The target was a thioredoxin domain-containing protein from unclassified Candidatus Omnitrophota.

Target sequence: MRKKFKVLAVVAVISTSSFVFGQSSPQAKVIAHYFHGSFRCVTCTNMEKYSKEAIETNFKDDLASGRLEFKAVNIEERGNEHFVDDYKLYTKSLILSRVKDGKEVKSKNLDKIWELARNKQKFMDYVTGEIREFMKDTQ

Starting nanobody, numbered sequentially rather than by an antibody scheme: QVQLVESGGGLVQAGGSLRLSCAASGFTEDDYEMAWYRQAPGKEREWVAAINNRDGRTKYADSVKGRFTISRDNAKNTVYLQMNSLKPEDTAVYYCYVLGQYIYWGQGTQVTVSA

Folding the sequences together gives this model.
Amino acid sequence: MRKKFKVLAVVAVISTSSFVFGQSSPQAKVIAHYFHGSFRCVTCTNMEKYSKEAIETNFKDDLASGRLEFKAVNIEERGNEHFVDDYKLYTKSLILSRVKDGKEVKSKNLDKIWELARNKQKFMDYVTGEIREFMKDTQ
Amino acid sequence: QVQLVESGGGLVQAGGSLRLSCAASGFTEDDYEMAWYRQAPGKEREWVAAINNRDGRTKYADSVKGRFTISRDNAKNTVYLQMNSLKPEDTAVYYCYVLGQYIYWGQGTQVTVSA
Repeated sequence: MRKKFKVLAVVAVISTSSFVFGQSSPQAKVIAHYFHGSFRCVTCTNMEKYSKEAIETNFKDDLASGRLEFKAVNIEERGNEHFVDDYKLYTKSLILSRVKDGKEVKSKNLDKIWELARNKQKFMDYVTGEIREFMKDTQ
Repeated sequence: QVQLVESGGGLVQAGGSLRLSCAASGFTEDDYEMAWYRQAPGKEREWVAAINNRDGRTKYADSVKGRFTISRDNAKNTVYLQMNSLKPEDTAVYYCYVLGQYIYWGQGTQVTVSA
């Protein structure tokens, strides 16, 4: 069930070339999903923390505009079970998803996070670099 | 090689009980959880219960809380799902699942609860 989002449409006879406010248009956005389970080990918690920190530190404008979003997702919660099949998850994962017009058009698994989990700076550099590259393709 | 071997499924009348077992072998990980999922015909697979391998903490889906109990035998690396007060809506294939660094699934065991 989804909440209906009322678009406040201003019906005006435009006599002076004014923009219609209150309408949204489709836009591309990137969602960084960190997928985890119900019990949180130290490594799992650190990977979420480092991912979030990398994004909040290096992509402030993109977060503020809504072009980038970070979501931590428990794959064992009701309604989230499908993500395992959707992304063929074989581990706790950081997945980048590009969404346009409400549809995912591209995804990438940042599969080095486990390799880098013990080195915060290398982890954050990896996540930052991958997101920058992935967001270039939004053009 | 990681292996998950499930057993204990079957046919039972409503109100009855079953105990599922999942024996896990081939693990070298320090932190993981073992869990049960189920999938009824024509429905999406859903999480049922989980247990943490280190401290024994458990969690349950609301639909089974109070009726199902997950437990672990550390010496045998085996997880159990005691299913009491079974209802026809509990009918499903039950899958053993391990979530550590990697995700592993068992083959599934059928549970059928007749009215």

All structures and binding effects described here were predicted by computer, not measured in an experiment.

## Mutant 1: Y102F

Y102, in the nanobody's CDR3, rested against the target's Y90, and Y102F removed its hydroxyl group. The predicted effect was neutral, so the starting design remained the baseline. F102 still lay against target Y90, which suggests that the ring made this contact and the hydroxyl added little.

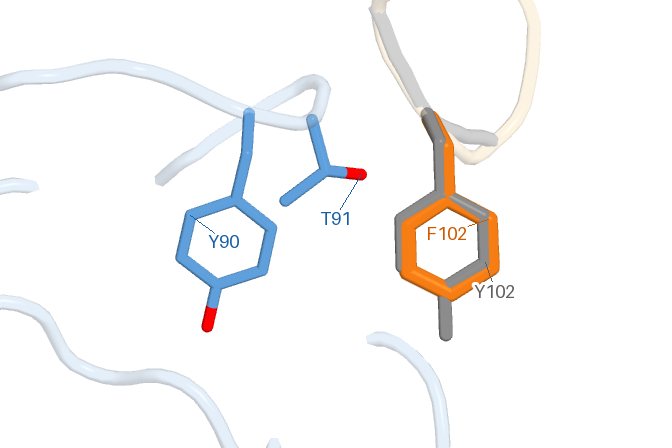
Y102F beside target Y90 and T91, with the old side chain in gray, the new one in orange and target residues in blue. Each close-up shows one of several predicted models, with close polar atoms joined by dashes; a bond that most other predictions lack is treated as absent in the text.

## Mutant 2: Q101R

Q101R put a longer, positively charged side chain in CDR3, where the glutamine had touched target W114 and used its backbone to hydrogen-bond to target T91. The modelled interaction became much stronger, and this mutant became the baseline.

R101 kept the contact with W114, while its backbone now bonded to the backbone of target K92. Arginine can lie favorably against a tryptophan ring through cation–π attraction, so both that pairing and the new backbone bond may have contributed.

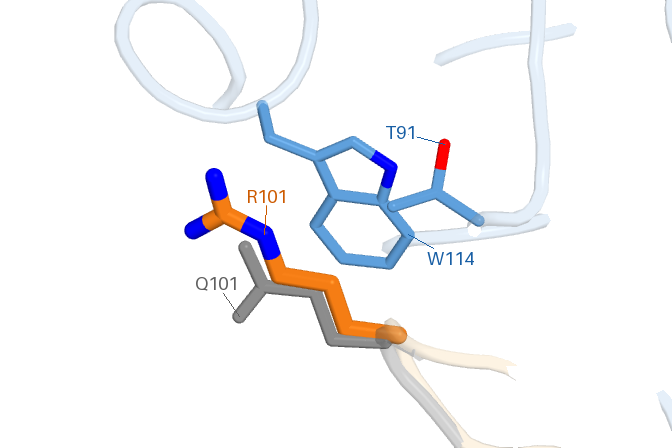
Q101R with target T91 and W114.

## Mutant 3: L99D

L99 in CDR3 lay against the target's K92. L99D offered that lysine an opposite charge, and was predicted to destabilize the complex severely. The nanobody could no longer be placed reliably on the target. Much of a lysine side chain is hydrocarbon, so leucine probably supplied a nonpolar contact that a short, strongly hydrated aspartate could not replace.

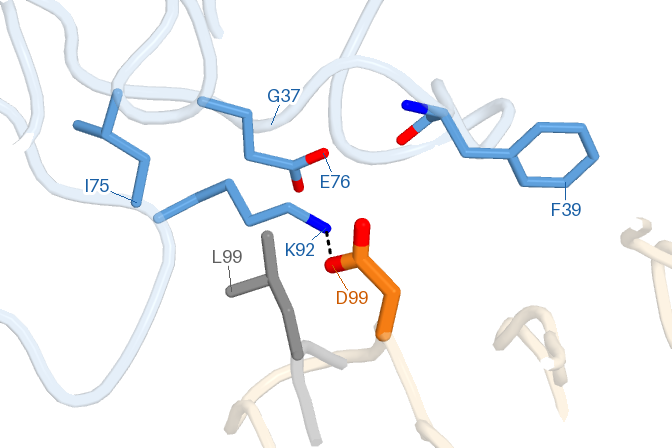
L99D among target G37, F39, I75, E76 and K92.

## Mutant 4: E33H

E33H replaced a CDR1 glutamate that touched target F39 and hydrogen-bonded to its backbone, close to the target's likewise negative E76. The mutant was expected to be a stronger binder and was adopted as the baseline, now Q101R/E33H.

H33 touched both F39 and E76 and formed a hydrogen bond to the latter. The backbone of the nanobody's G100 also gained a bond to target K92. The likely benefit was the exchange of charge repulsion for a polar partnership, with a ring still available to meet F39.

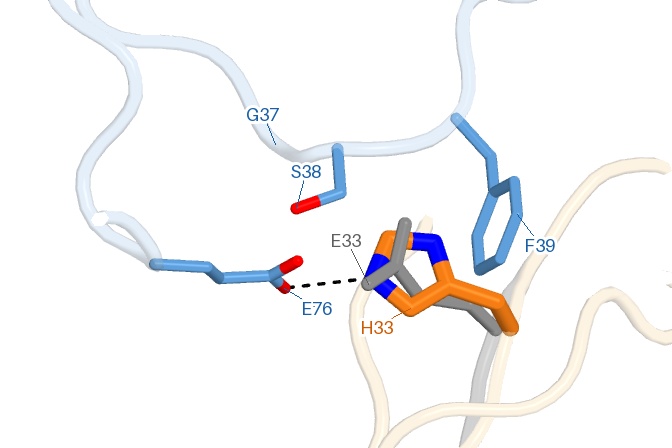
E33H with target G37, S38, F39 and E76.

## Mutant 5: R101T

R101T put a short, branched threonine in place of the arginine that met target W114 and the backbone of target K92. The predicted effect was strongly negative. No dependable binding arrangement emerged, perhaps because threonine lacked the reach that let both glutamine and arginine touch the tryptophan.

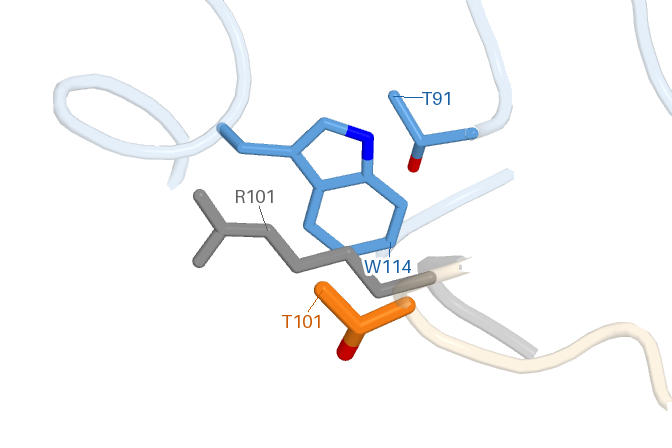
R101T near target T91 and W114.

## Mutant 6: I103T

I103 in CDR3 nestled against the target loop of L89, Y90 and T91, with a backbone-to-backbone hydrogen bond to Y90. I103T kept the branching but made the side chain smaller and more polar. This mutant was expected to be a far weaker binder, and its position on the target was uncertain. The loop probably needed isoleucine's nonpolar bulk.

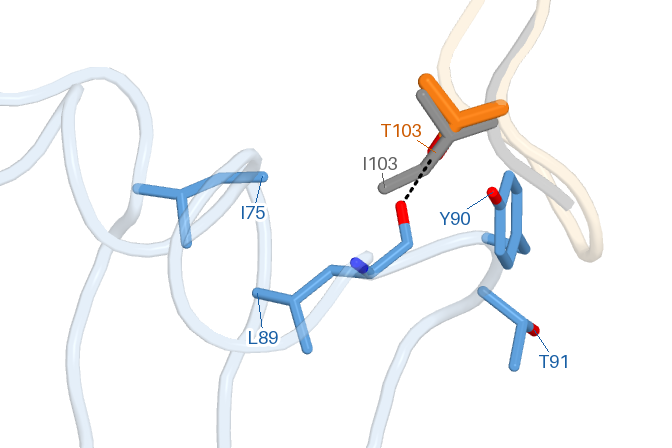
I103T with target I75, L89, Y90 and T91.

## Mutant 7: A50I/L99Y

A50I/L99Y enlarged two side chains: A50 in CDR2, which grazed target F39, and L99, which leaned on target K92. The modelled interaction became much weaker.

I50 reached target E76, while Y99 touched target G37, I75, T91 and K92 and bonded to the K92 backbone. The nanobody's W47 and R101 found new hydrogen bonds too. However, the salt bridge from framework R45 to target D85 disappeared, as did the backbone bond from W47 to target E81 and the contact of K59 with target F39. The added bulk may have disturbed the wider fit, though neither change was tested alone.

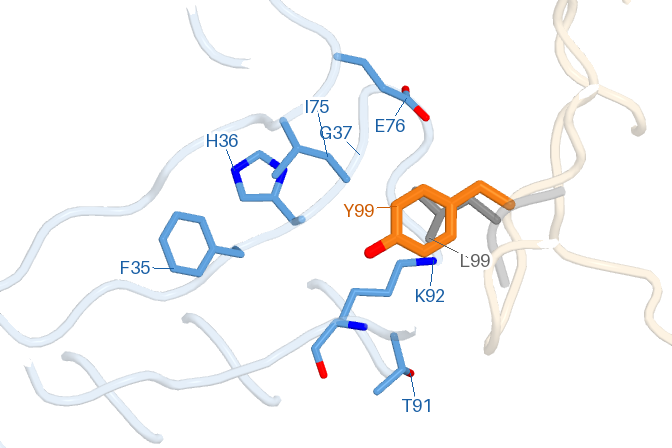
L99Y among target F35, H36, G37, I75, E76, T91 and K92.

## Mutant 8: G100E

G100E added an acidic side chain to the CDR3 glycine whose backbone bonded to target K92. It was predicted to destabilize the complex greatly, leaving no trustworthy picture of the contacts. Glycine fits tight spaces and allows unusual backbone angles, and either property may have mattered more than a possible charge pair.

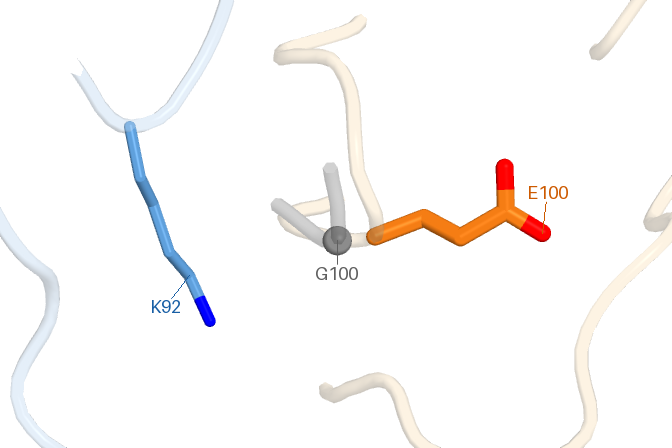
G100E beside target K92.

## Mutant 9: H33L/R101L

H33L/R101L put leucine at two sites: H33, which touched target F39 and bonded to target E76, and R101, which lay against target W114. A much weaker binder was expected, and no clear binding mode was found. Leucine could offer neither histidine's hydrogen bond nor arginine's charge, but the cost of each change could not be separated.

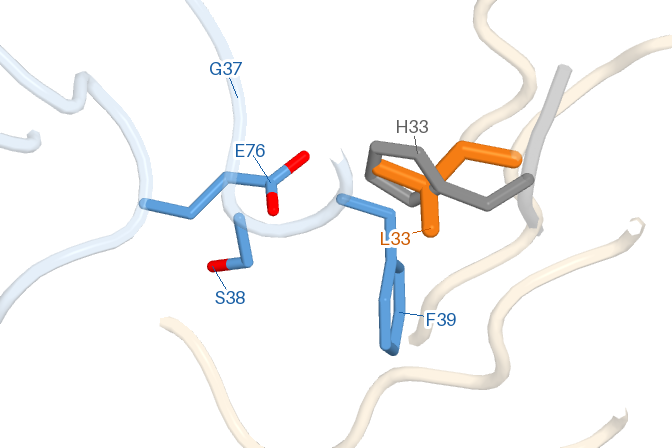
H33L, laid onto the baseline's pose, with target G37, S38, F39 and E76.

## Mutant 10: I103M

I103M substituted a flexible, unbranched but still nonpolar side chain for the isoleucine against target L89, Y90 and T91. The predicted effect was negative.

M103 kept those contacts and the backbone bond to Y90, and also reached target I75, while the nanobody's Y97 stopped packing against target E76. Retained nonpolar bulk may explain why methionine cost less than threonine, with the stiffer isoleucine still the better shape.

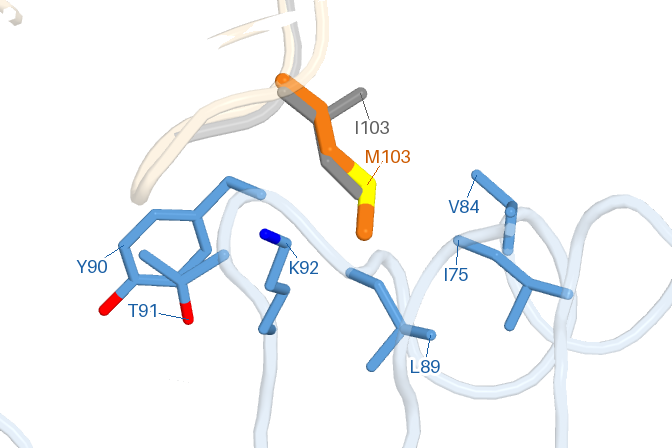
I103M among target I75, V84, L89, Y90, T91 and K92.

## Mutant 11: I51N/R101H

I51N/R101H altered a CDR2 isoleucine that only brushed target F39, together with the arginine against target W114. The modelled interaction weakened sharply, and the nanobody had no well-defined placement. Histidine is shorter than arginine and mostly uncharged, while asparagine might have unsettled the packing beneath CDR2. Either could have been responsible.

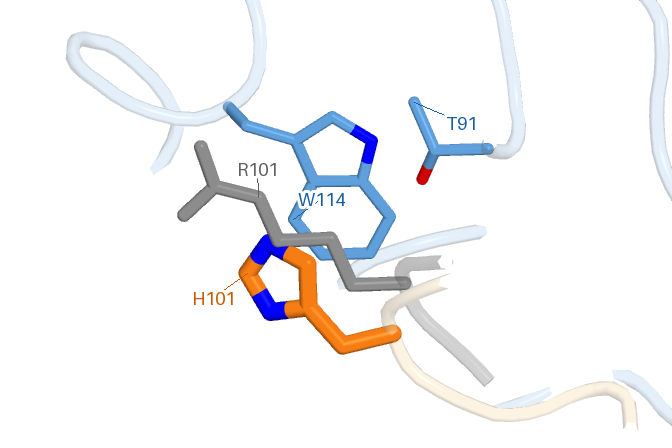
R101H with target T91 and W114.

## Mutant 12: L99T

L99T brought a small, uncharged polar residue to the site where leucine met target K92. The predicted effect was large and negative. T99 still touched K92 and added a hydrogen bond to it, and framework W105 gained contact with target V84. These contacts did not explain the loss, although reduced nonpolar bulk would also fit the L99D result.

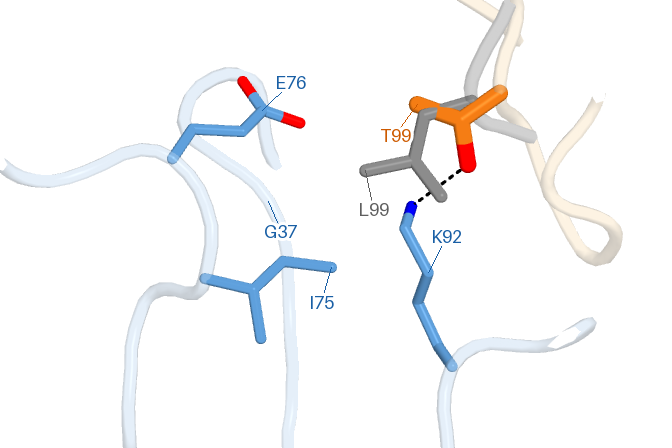
L99T with target G37, I75, E76 and K92.

## Mutant 13: L99P

L99P exchanged the same leucine, the neighbor of target K92, for proline. This mutant was expected to be a much weaker binder, and its contacts could not be assigned with confidence. Proline has less reach and restricts the backbone, so it may have both removed packing and distorted CDR3.

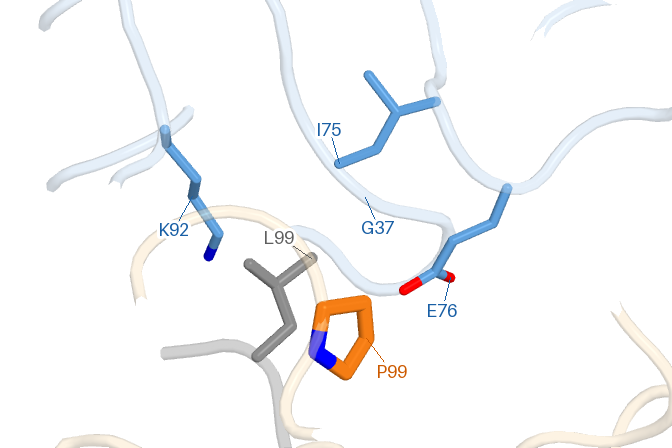
L99P, laid onto the baseline's pose, with target G37, I75, E76 and K92.

## Mutant 14: R101P/I103V

R101P/I103V changed the arginine that engaged target W114 and K92, and shortened the isoleucine against target L89, Y90 and T91. The pair was predicted to destabilize the complex severely, and no reliable arrangement was obtained. Proline lacks both arginine's long side chain and a backbone NH, and valine offers less nonpolar surface. Their separate shares were unknown.

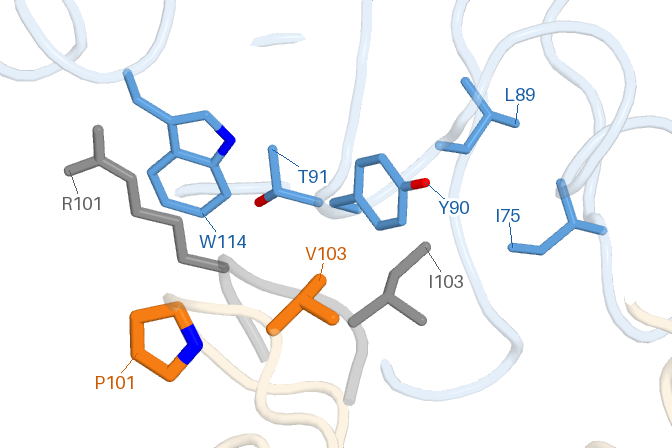
R101P/I103V with target I75, L89, Y90, T91 and W114.

## Mutant 15: A50V

A50V modestly enlarged the CDR2 alanine that scarcely reached target F39. The modelled interaction got far weaker. V50 made fuller contact with F39, and the nanobody's H33 also reached target G37, so the contacts gave no clear cause. Together with the mutant containing A50I, the result suggested that this site had little room for a branched side chain.

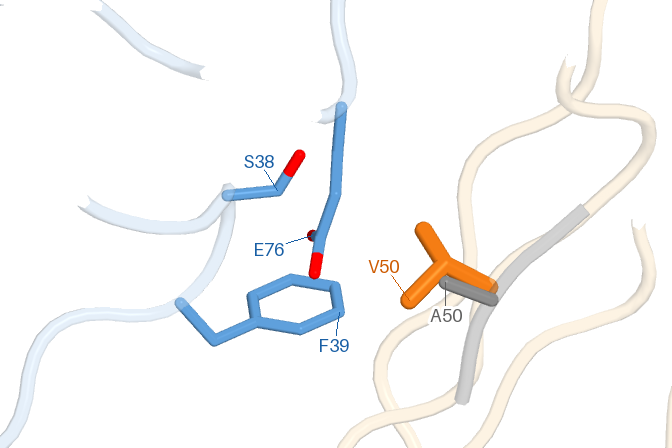
A50V beside target S38, F39 and E76.

## Mutant 16: H33W/Y97N

H33W/Y97N replaced two residues that each touched and hydrogen-bonded to target E76: H33, which also met target F39, and Y97 in CDR3. The predicted effect was strongly negative.

The nanobody shifted on the target. W33 touched only F39, which the nanobody's L99 now reached as well, and N97 made no consistent contact. Framework R45 lost its salt bridge to target D85, and W47 lost its hold on target E76 and E81. Enlarging one residue while shrinking the other probably broke up the fit around E76.

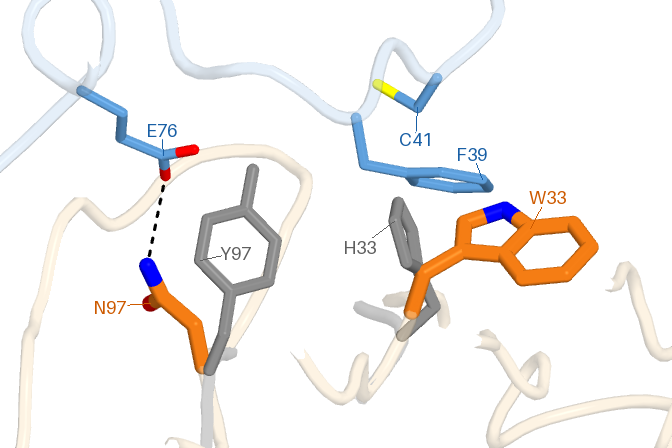
H33W/Y97N with target F39, C41 and E76, the baseline nanobody being laid onto the new pose.

## Mutant 17: Y97R/Y102L

Y97R/Y102L removed two aromatic rings from CDR3, one against target E76 and the other against target Y90 and T91. The result was expected to be a far weaker binder.

R97 formed a salt bridge with target E81, and the nanobody's Y37 and W47 gained hydrogen bonds to target E76. But L102 hardly reached its former partners, and three links were lost: R45 to target D85, W47 to target E81, and L99 to target K92. The new charge pair apparently could not offset these losses, which could not be assigned to either change alone.

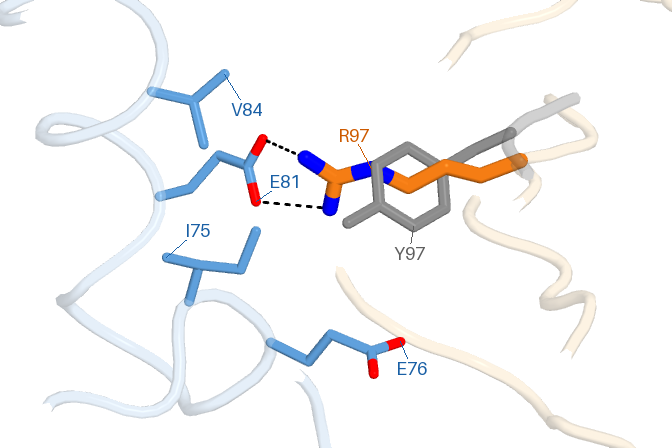
Y97R with target I75, E76, E81 and V84.

## Mutant 18: R57G/Y97F

R57G/Y97F removed a CDR2 side chain that lay against target F39, and took the hydroxyl off the tyrosine that touched and bonded to target E76. The pair was predicted to stabilize the complex and became the baseline.

G57 only grazed F39, while F97 stayed against E76 without the hydrogen bond. The nanobody's W47 gained a bond to E76, and H33 reached target G37. Keeping the ring may have preserved the packing while W47 took over the polar role, but removing the arginine could equally have helped.

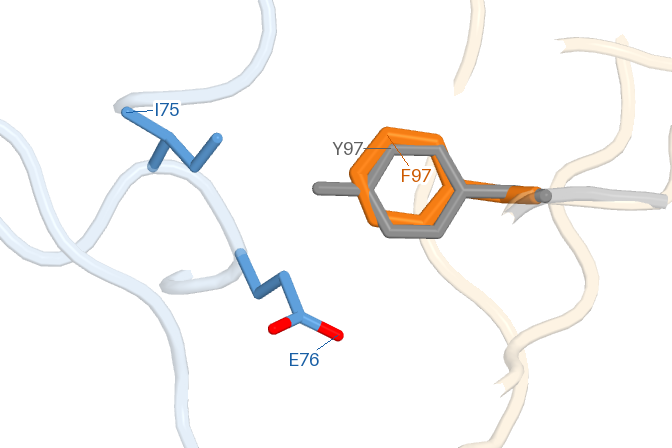
Y97F beside target I75 and E76.

## The resulting design and its lessons

The best design carried E33H/R57G/Y97F/Q101R and was expected to be a much stronger binder than the starting nanobody. Its interface was predicted with confidence.

Final sequence: QVQLVESGGGLVQAGGSLRLSCAASGFTEDDYHMAWYRQAPGKEREWVAAINNRDGGTKYADSVKGRFTISRDNAKNTVYLQMNSLKPEDTAVYYCFVLGRYIYWGQGTQVTVSA

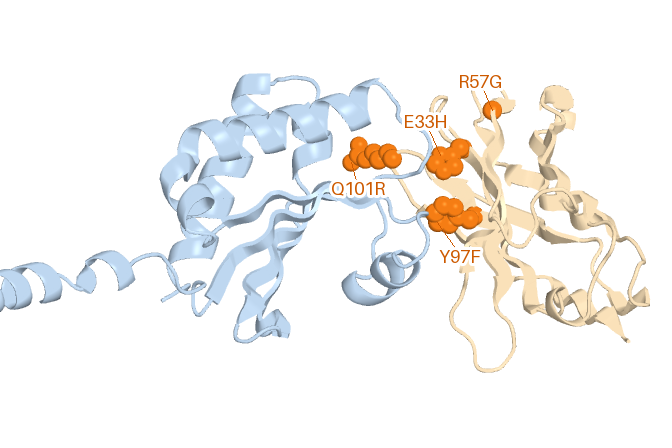
The whole final complex, with the target in pale blue, the nanobody in pale orange and the side chains changed by E33H/R57G/Y97F/Q101R as orange spheres.

The predictions favored a CDR3 that hydrogen-bonded through its backbone to target Y90 and K92, supported by closely fitting side chains. Arginine at 101, against target W114, gave the largest gain. Leucine was preferred at 99, against target I75 and K92, as were glycine at 100 and isoleucine at 103, the last against the target's L89–T91 loop. Position 102 accepted either tyrosine or phenylalanine.

Around target F39 and E76, they favored histidine over glutamate at nanobody position 33, a small alanine at 50, and probably an aromatic ring at 97, although phenylalanine there was only tested alongside glycine at 57. The framework took part too, through R45 with target D85 and W47 with target E76 and E81. Every mutant seen to lose that salt bridge was predicted to bind much more weakly.

The predictions argued against acidic residues at 99 or 100 despite the nearby target lysine, against threonine at 99, 101 or 103, against proline in this stretch, and against branching at 50. Extra contacts were no guarantee of improvement: the favored designs added theirs while keeping the CDR3 packing and the framework links intact.